Researcher: The target is Regulator of microtubule dynamics protein 1 from Phytophthora, possibly just one domain of it. The site is a helical surface mixing hydrophobic and polar side chains, and the binder is a nanobody.

Target sequence: MVSAEALQVDELNNDITFDRRELLNKLKEMHAAHPEDIGVIWRLTRACYDVSNLKATSDNEKKNLIYDAHDIIKKALDLTQDNAEVHNW

Starting nanobody: QVQLQESGGGLVQAGGSLRLSCAASGSISSFDAMGWYRQAPGKEREFVAGILFQGFPDYADSVKGRFTISRDNAKNTVYLQMNSLKPEDTAVYYCAVGTFRQFLFMRRPGAKVAYWGQGTQVTVSS

The predicted pose of the binder on its target:
């Protein structure tokens, strides 16, 4: 569903000079617009982990990002198990 | 290429315990998760447990509370501690490695993974 946006996000992700926080913010906006899109969800989870690992990220923000990532993953696992229209693409 | 080496299988009486290990070698940096599947004679391969490299274990309902998956990131090794074993747990257990996306679909029949191990036999006698 988000093929063109997925390609753009993947290009930004592969660009090591692009700000990881800006990438996270972009994926949060995509997730708000497409809350059940699995392609957005796993990329958002990756972005949370990436920001959590930055040296500038405080211990408190790291903990919050990890909690957010785990909450998102739990919801995604429910979707992939319970929703017949969500397929292993 | 990634190679997966399983160990720790064997014969055990019901109620007993085993610990499986799977060491990954090769180009592991492109992947995000490792896990275990099992296949009993005459049945389809089914998900047992998986874990993201950064943490977050998940389990099939049939093993929850009895099995524990853990990972040693420094060794690229995943472990499956299997307690309170039942004859129904008898199967060939396969190690798997995959991406974040594959991790999210691991509970589904016909799940795709990037690489499979050769399998290790676990036999639980009554």
């Amino acid at each position: 569903m988000v093929s063109a946006e997925a390609l753009q996000v993947d290009e930004l992700n592969n660009d090591i000079t692009f700000d990881r926080r800006e990438l996270l913010n972009k994926l949060k906006e995509m997730h708000a617009a497409h809350p059940e899109d699995i392609g957005v969800i796993w990329r958002l989870t990756r972005a949370c982990y990436d920001v959590s690992n930055l040296k500038a990220t405080s211990d408190n923000e790291k903990k919050n990002l990890i909690y957010d990532a785990h909450d998102i993953i739990k919801k995604a696992l429910d979707l992939t198990q319970d929703n017949a229209e969500v397929h292993n693409w | 290429q990634v190679q997966l080496q399983e160990s720790g299988g064997g014969l055990v009486q019901a109620g007993g315990s085993l610990r499986l290990s799977c060491a990954a070698s090769g180009s592991i940096s492109s992947f995000d998760a490792m896990g275990w599947y099992r296949q009993a004679p005459g049945k389809e391969r089914e998900f047992v447990a998986g874990i993201l490299f950064q943490g977050f274990p998940d389990y099939a309902d049939s093993v929850k509370g009895r099995f524990t998956i853990s990972r040693d990131n420094a060794k690229n090794t995943v472990y499956l501690q299997m307690n309170s074993l039942k004859p129904e747990d008898t199967a060939v257990y396969y190690c798997a490695v995959g991406t974040f996306r594959q991790f999210l679909f691991m509970r589904r029949p016909g799940a795709k993974v990037a690489y499979w191990g050769q399998g290790t036999q676990v036999t639980v006698s009554s």

Modeller: All structures here are computed models, and the binding outcomes are predictions drawn from them, not measurements. Numbering is sequential along each chain, with no antibody scheme. The binder's CDR2 lies against target Y49, H70, I73, K74 and L77, while CDR3 reaches I38, W42, T45, T80 and their surroundings. Each variant is compared with its parent, the best design so far.

Researcher: Take R101G with G110P, both in CDR3. Binder R101 packs on target W42 and W89 and hydrogen-bonds to N88 and the W89 backbone. G110 has no steady contact.

Modeller: That is a large predicted loss, and the model cannot place the binder with confidence. Glycine removes the side chain making those contacts, while proline restricts the backbone. Either could unsettle the loop.

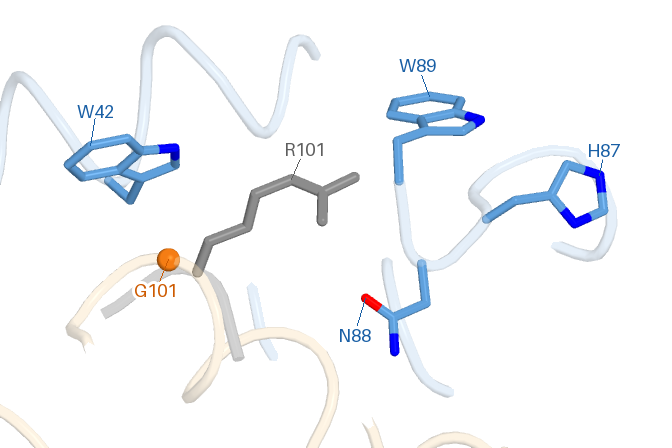
R101G, overlaid on the parent's pose near target W42, N88 and W89, with the old side chain gray, the new one orange and target residues blue. Only one of the repeated predictions is pictured each time, with dashes for its possible hydrogen bonds; the text follows the consensus of the predictions, so the two can differ.

Researcher: What about Q54D with F105Y? In CDR2, Q54 rests on target Y49. In CDR3, F105 touches target I38, T80, V86, H87 and N88.

Modeller: This variant ranks better and becomes the parent. D54 stays against Y49 and adds hydrogen bonds to Y49 and H70, both plausible donors for a carboxylate. Y105 keeps I38, T80 and V86, exchanging H87 and N88 for W89. Binder R107 also gains a salt bridge to target D78. The new polar contacts may explain the gain, though neither mutation is isolated.

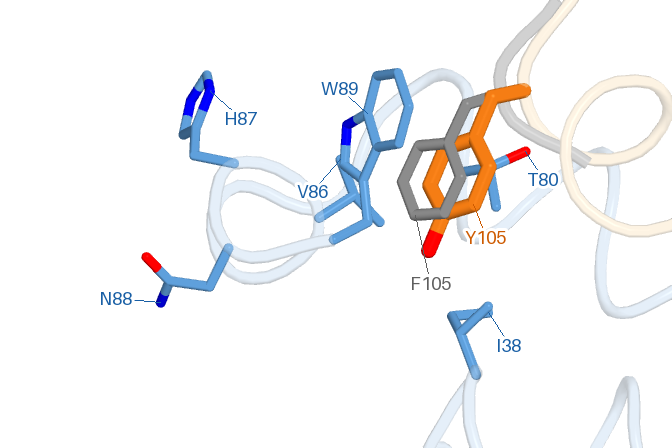
F105Y among target I38, T80, V86, H87, N88 and W89.

Researcher: And L104Y with R108K, in CDR3? L104 packs on target W42 and hydrogen-bonds through its backbone to T80, which R108 also touches.

Modeller: Predicted binding is much weaker, and no reliable pose emerges. Tyrosine may be too bulky for the leucine's place. Lysine keeps the charge but lacks arginine's broad, flat tip, which could also matter.

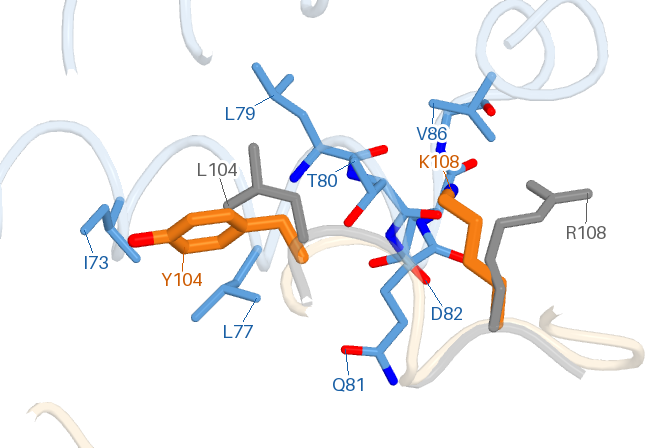
L104Y and R108K, overlaid on the parent's pose near target I73, L77, T80 and Q81.

Researcher: Suppose D54L is paired with L104T, replacing the aspartate bonded to target Y49 and H70 and the leucine against W42.

Modeller: The pair is predicted to be strongly deleterious, with the binder's placement uncertain. A leucine side chain cannot make the aspartate's hydrogen bonds, and threonine offers less hydrophobic surface than leucine, so both loops may lose their hold.

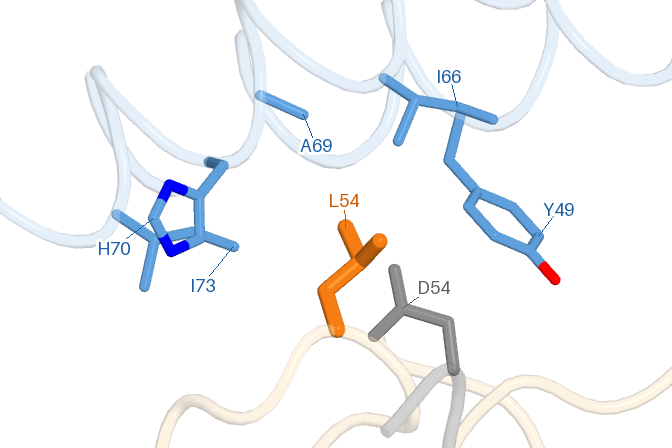
D54L near target Y49, I66, H70 and I73.

Researcher: How do F56W, D58N and F100L fare together? In CDR2, F56 lies on target H70, I73 and K74, and D58 on L77. In CDR3, F100 touches W42, T45 and I73.

Modeller: They give a predicted gain, and all three carry forward. W56 and N58 keep the same partners. L100 keeps W42 and T45 and picks up R46, while binder F103 takes over I73. Tryptophan may cover its patch more fully, and neutral asparagine may sit more easily beside hydrophobic L77, but the credit cannot be divided.

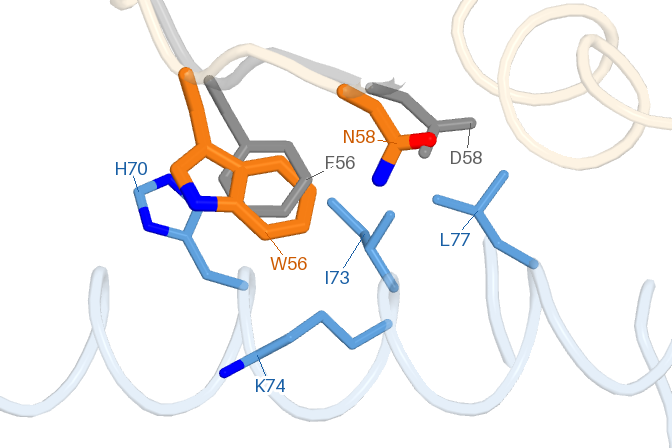
F56W and D58N beside target H70, I73, K74 and L77.

Researcher: Consider L52Y with R101E. L52, in CDR2, only grazes target Y49 and I73, and R101 in this parent just packs on W42.

Modeller: By the model, this variant is far less likely to bind, and it has no dependable pose. A ring at 52 might crowd CDR2, but with a charge reversal alongside it, this result alone cannot locate the problem.

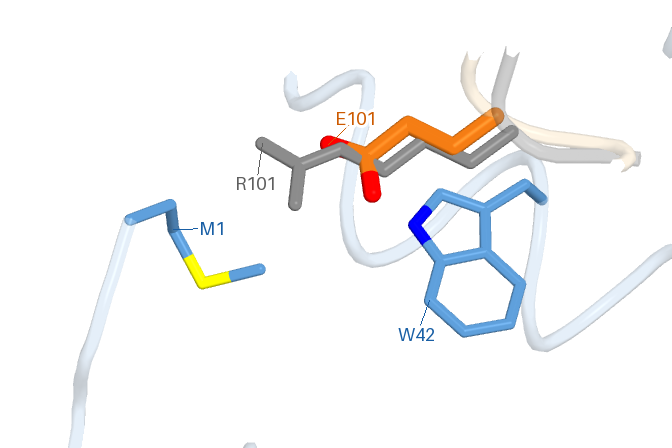
R101E near target M1 and W42.

Researcher: What happens with R108N and P109L? Here R108 hydrogen-bonds to the backbone of target T80 and V86 and packs on V86. P109, also in CDR3, makes no lasting contact.

Modeller: The variant ranks far worse, without a trustworthy pose. Asparagine is probably too short to reach the same backbone groups, and removing the proline may loosen the loop.

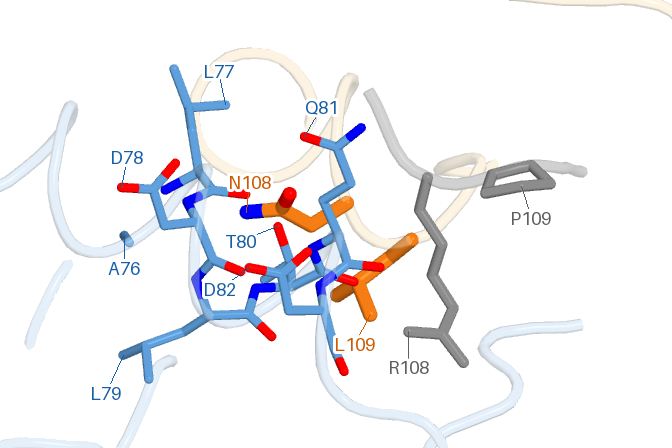
R108N and P109L, overlaid on the parent's pose beside target residues A76 to D82.

Researcher: Then D54Q with R101L? That restores the original glutamine where D54 bonds to target Y49 and H70, and replaces the arginine on W42.

Modeller: Predicted binding is much weaker. L101 still touches W42 and Q54 still touches Y49, but the hydrogen bonds to Y49 and H70 disappear. Binder F53, N58 and L104 also lose contacts. This fits the idea that the short carboxylate positions CDR2, although R101L may contribute.

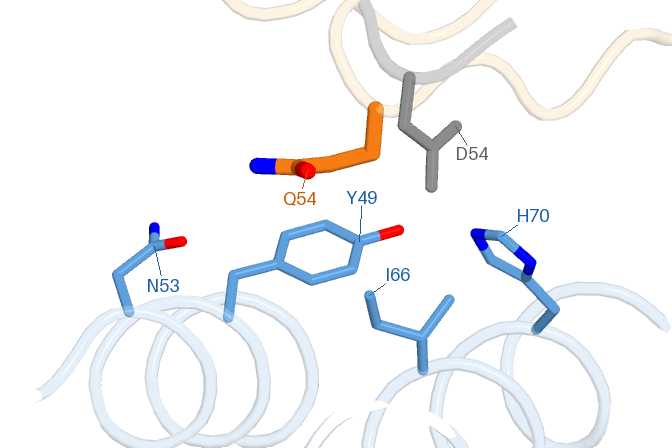
D54Q near target Y49, N53, I66 and H70.

Researcher: How about L52D with Y105N? L52 brushes target Y49 and I73, and Y105 rests on I38 and T80.

Modeller: The model predicts a large loss and finds no convincing placement. Aspartate would put a charge near hydrophobic surface, and asparagine gives up the ring covering I38. Either could be costly.

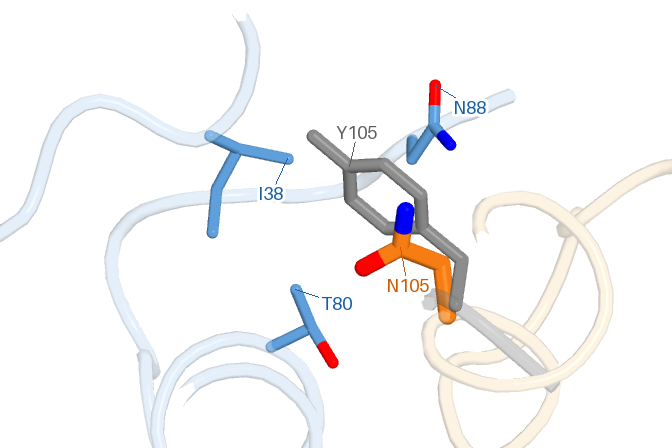
Y105N, overlaid on the parent's pose near target I38, T80 and N88.

Researcher: And G98A with R101E? G98, near the start of CDR3, has no steady target contact, while R101 lies against target W42.

Modeller: These are predicted to be beneficial, making this the new parent. E101 still packs on W42 and A98 makes no steady contact, so the contacts do not explain the gain. Alanine might stiffen the loop's base. Since R101E also appeared with L52Y, that earlier loss now points toward the tyrosine, unless A98 is what makes glutamate acceptable.

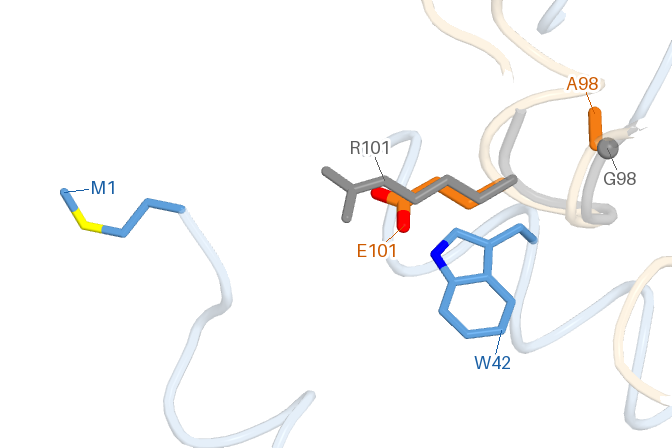
R101E and G98A, with target M1 and W42.

Researcher: Take L104F with Y105R. In this parent, L104 nestles among target I38, I41, W42, I73 and A76, its backbone bonded to T80. Y105 covers I38 and T80.

Modeller: That ranks far worse. F104 reaches T45 but loses I38 and the T80 hydrogen bond, and R105 only skims I38 and W42. Binder R107 loses L77 and its salt bridge to D78. The larger ring may displace the loop, and arginine seems a poor cover for hydrophobic I38.

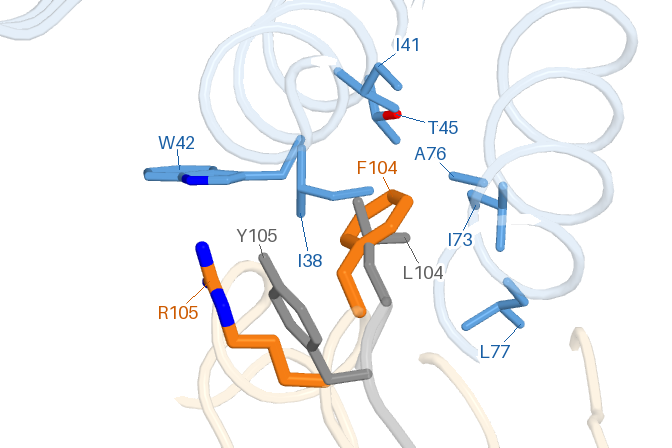
L104F and Y105R, with target I38, I41, W42, T45, I73 and A76.

Researcher: What of E101I, L104M and P109W? E101 touches target W42, L104 fills that hydrophobic pocket, and P109 has no regular partner.

Modeller: The variant is much less likely to bind, by the model, and its pose is unresolved. Flexible methionine may fit less snugly than branched leucine, or tryptophan in place of proline may reshape CDR3. E101I cannot be excluded either.

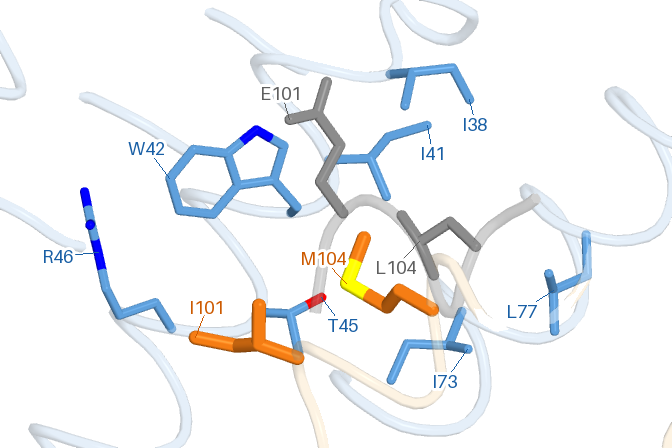
L104M and E101I near target I38, I41, W42, T45 and I73.

Researcher: Suppose L104Y comes with R107L. L104 occupies the pocket, while R107, in CDR3, packs on target L77 and Q81 and forms the salt bridge to D78.

Modeller: It is a large predicted loss, and the binder changes position. Y104 keeps the pocket contacts and hydrogen-bonds to T45, but loses the backbone bond to T80. L107 touches A76, L77 and T80 and cannot form a salt bridge. Several binder residues now meet target W89. The new contacts apparently do not compensate for the lost polar ones.

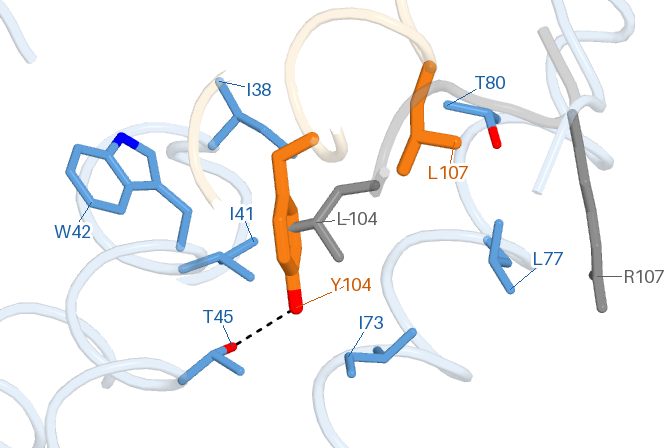
L104Y and R107L among target I38, I41, W42, T45, I73, L77 and T80.

Researcher: And D54Y with R108M? D54 has its hydrogen bonds to target Y49 and H70, and R108 rests on T80.

Modeller: Together they are predicted to be strongly deleterious. Y54 packs on Y49, K62 and I66 and hydrogen-bonds to target N53, giving up both original bonds. M108 moves to A84, and binder F53, N58 and L104 each lose contact with a partner. The tyrosine's reach may pull CDR2 out of place, though losing the arginine could matter too.

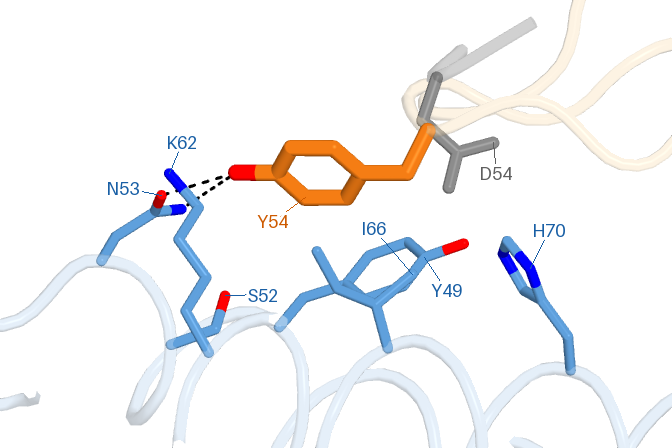
D54Y near target Y49, N53, K62, I66 and H70.

Researcher: How do L52I and L104V compare? L52 now packs on target Y49, and L104 sits in its pocket.

Modeller: The variant ranks worse, though by less than the other losses. V104 keeps the T80 bond and most of the pocket but misses I41. I52 leaves Y49 and only grazes T45 and I73. The pose moves, breaking D54's bond to H70 and sliding binder W56 toward target I66 and A69. Shape seems to matter even among similar hydrophobic residues.

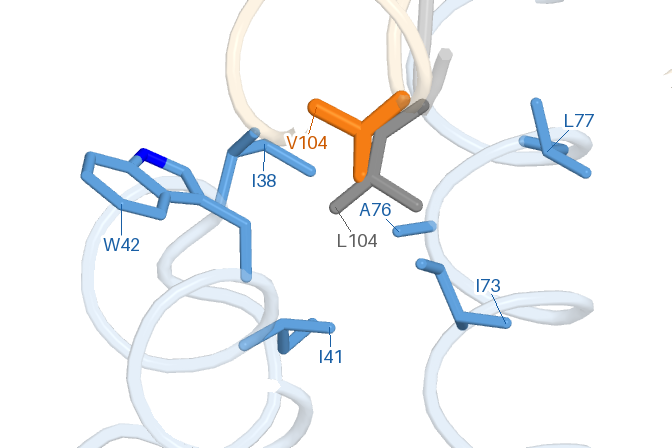
L104V among target I38, I41, W42, I73, A76 and L77.

Researcher: What about L100Y with Y105R? L100 lies on target W42, T45 and R46, and Y105 on I38 and T80.

Modeller: Predicted binding is far weaker, and the model settles on no firm pose. Phenylalanine occupied position 100 in earlier parents, so a ring alone is an unlikely explanation. Y105R has now appeared in two large losses, making it the stronger suspect, though tyrosine's hydroxyl might also fit poorly.

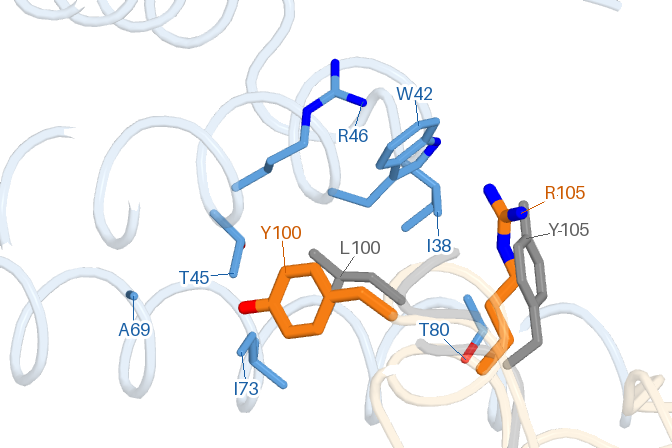
L100Y and Y105R, overlaid on the parent's pose near target I38, W42, T45, R46 and T80.

Researcher: And Y105L with R107G? Y105 touches target I38 and T80, while R107 touches L77 and Q81 and pairs with D78.

Modeller: This ranks far worse, with an altered pose. L105 keeps only T80, G107 makes no steady contact, and binder L104 loses target I41. Leucine may not span the tyrosine's patch, and glycine removes the salt bridge while making the loop more flexible.

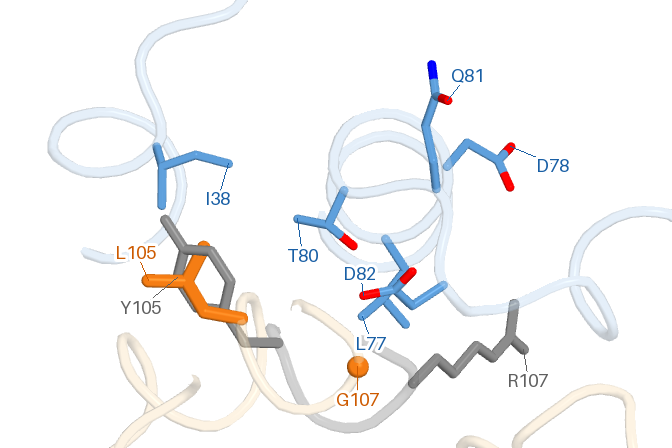
Y105L and R107G near target I38, L77, D78, T80 and Q81.

Researcher: Which design is best overall?

Modeller: The one carrying Q54D, F56W, D58N, G98A, F100L, R101E and F105Y. It ranks far better than the start, and the model is confident in its interface.

Its sequence is: QVQLQESGGGLVQAGGSLRLSCAASGSISSFDAMGWYRQAPGKEREFVAGILFDGWPNYADSVKGRFTISRDNAKNTVYLQMNSLKPEDTAVYYCAVATLEQFLYMRRPGAKVAYWGQGTQVTVSS

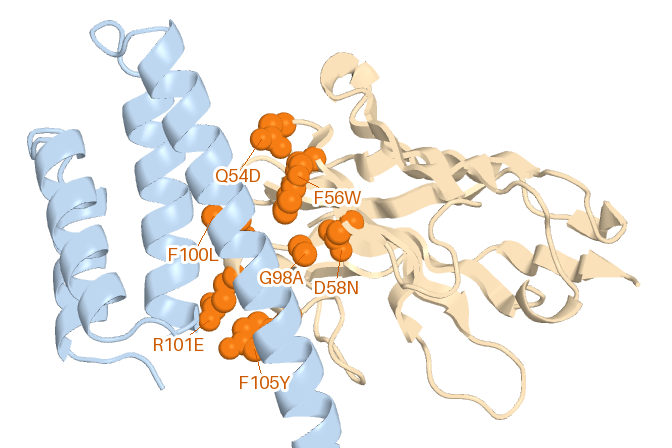
The whole final complex, with the target pale blue, the binder pale orange and side chains that differ from the start as orange spheres.

Researcher: So what does this target want from a binder?

Modeller: The mutations always come in groups, so the preference at each position is an inference. In CDR3, the predictions favor leucine at 104, fitted among target I38, I41, W42, I73 and A76 with its backbone bonded to T80. They favor an aromatic ring at 105 over I38, arginine at 107 paired with D78, and arginine at 108 beside T80. L100 and E101 lie against W42, though position 101 accepts either charge.

In CDR2, they favor aspartate at 54 for hydrogen bonds to target Y49 and H70, with L52 and F53 against Y49. A large aromatic at 56 covers H70, I73 and K74, and N58 meets L77.

The predictions argue against resizing the side chain at 104, putting bulk or charge at 52, removing the ring at 105 or replacing the arginines at 107 and 108. P109 also seems worth keeping. Above all, they disfavor trading the polar anchors at 54, 104 and 107 for extra packing.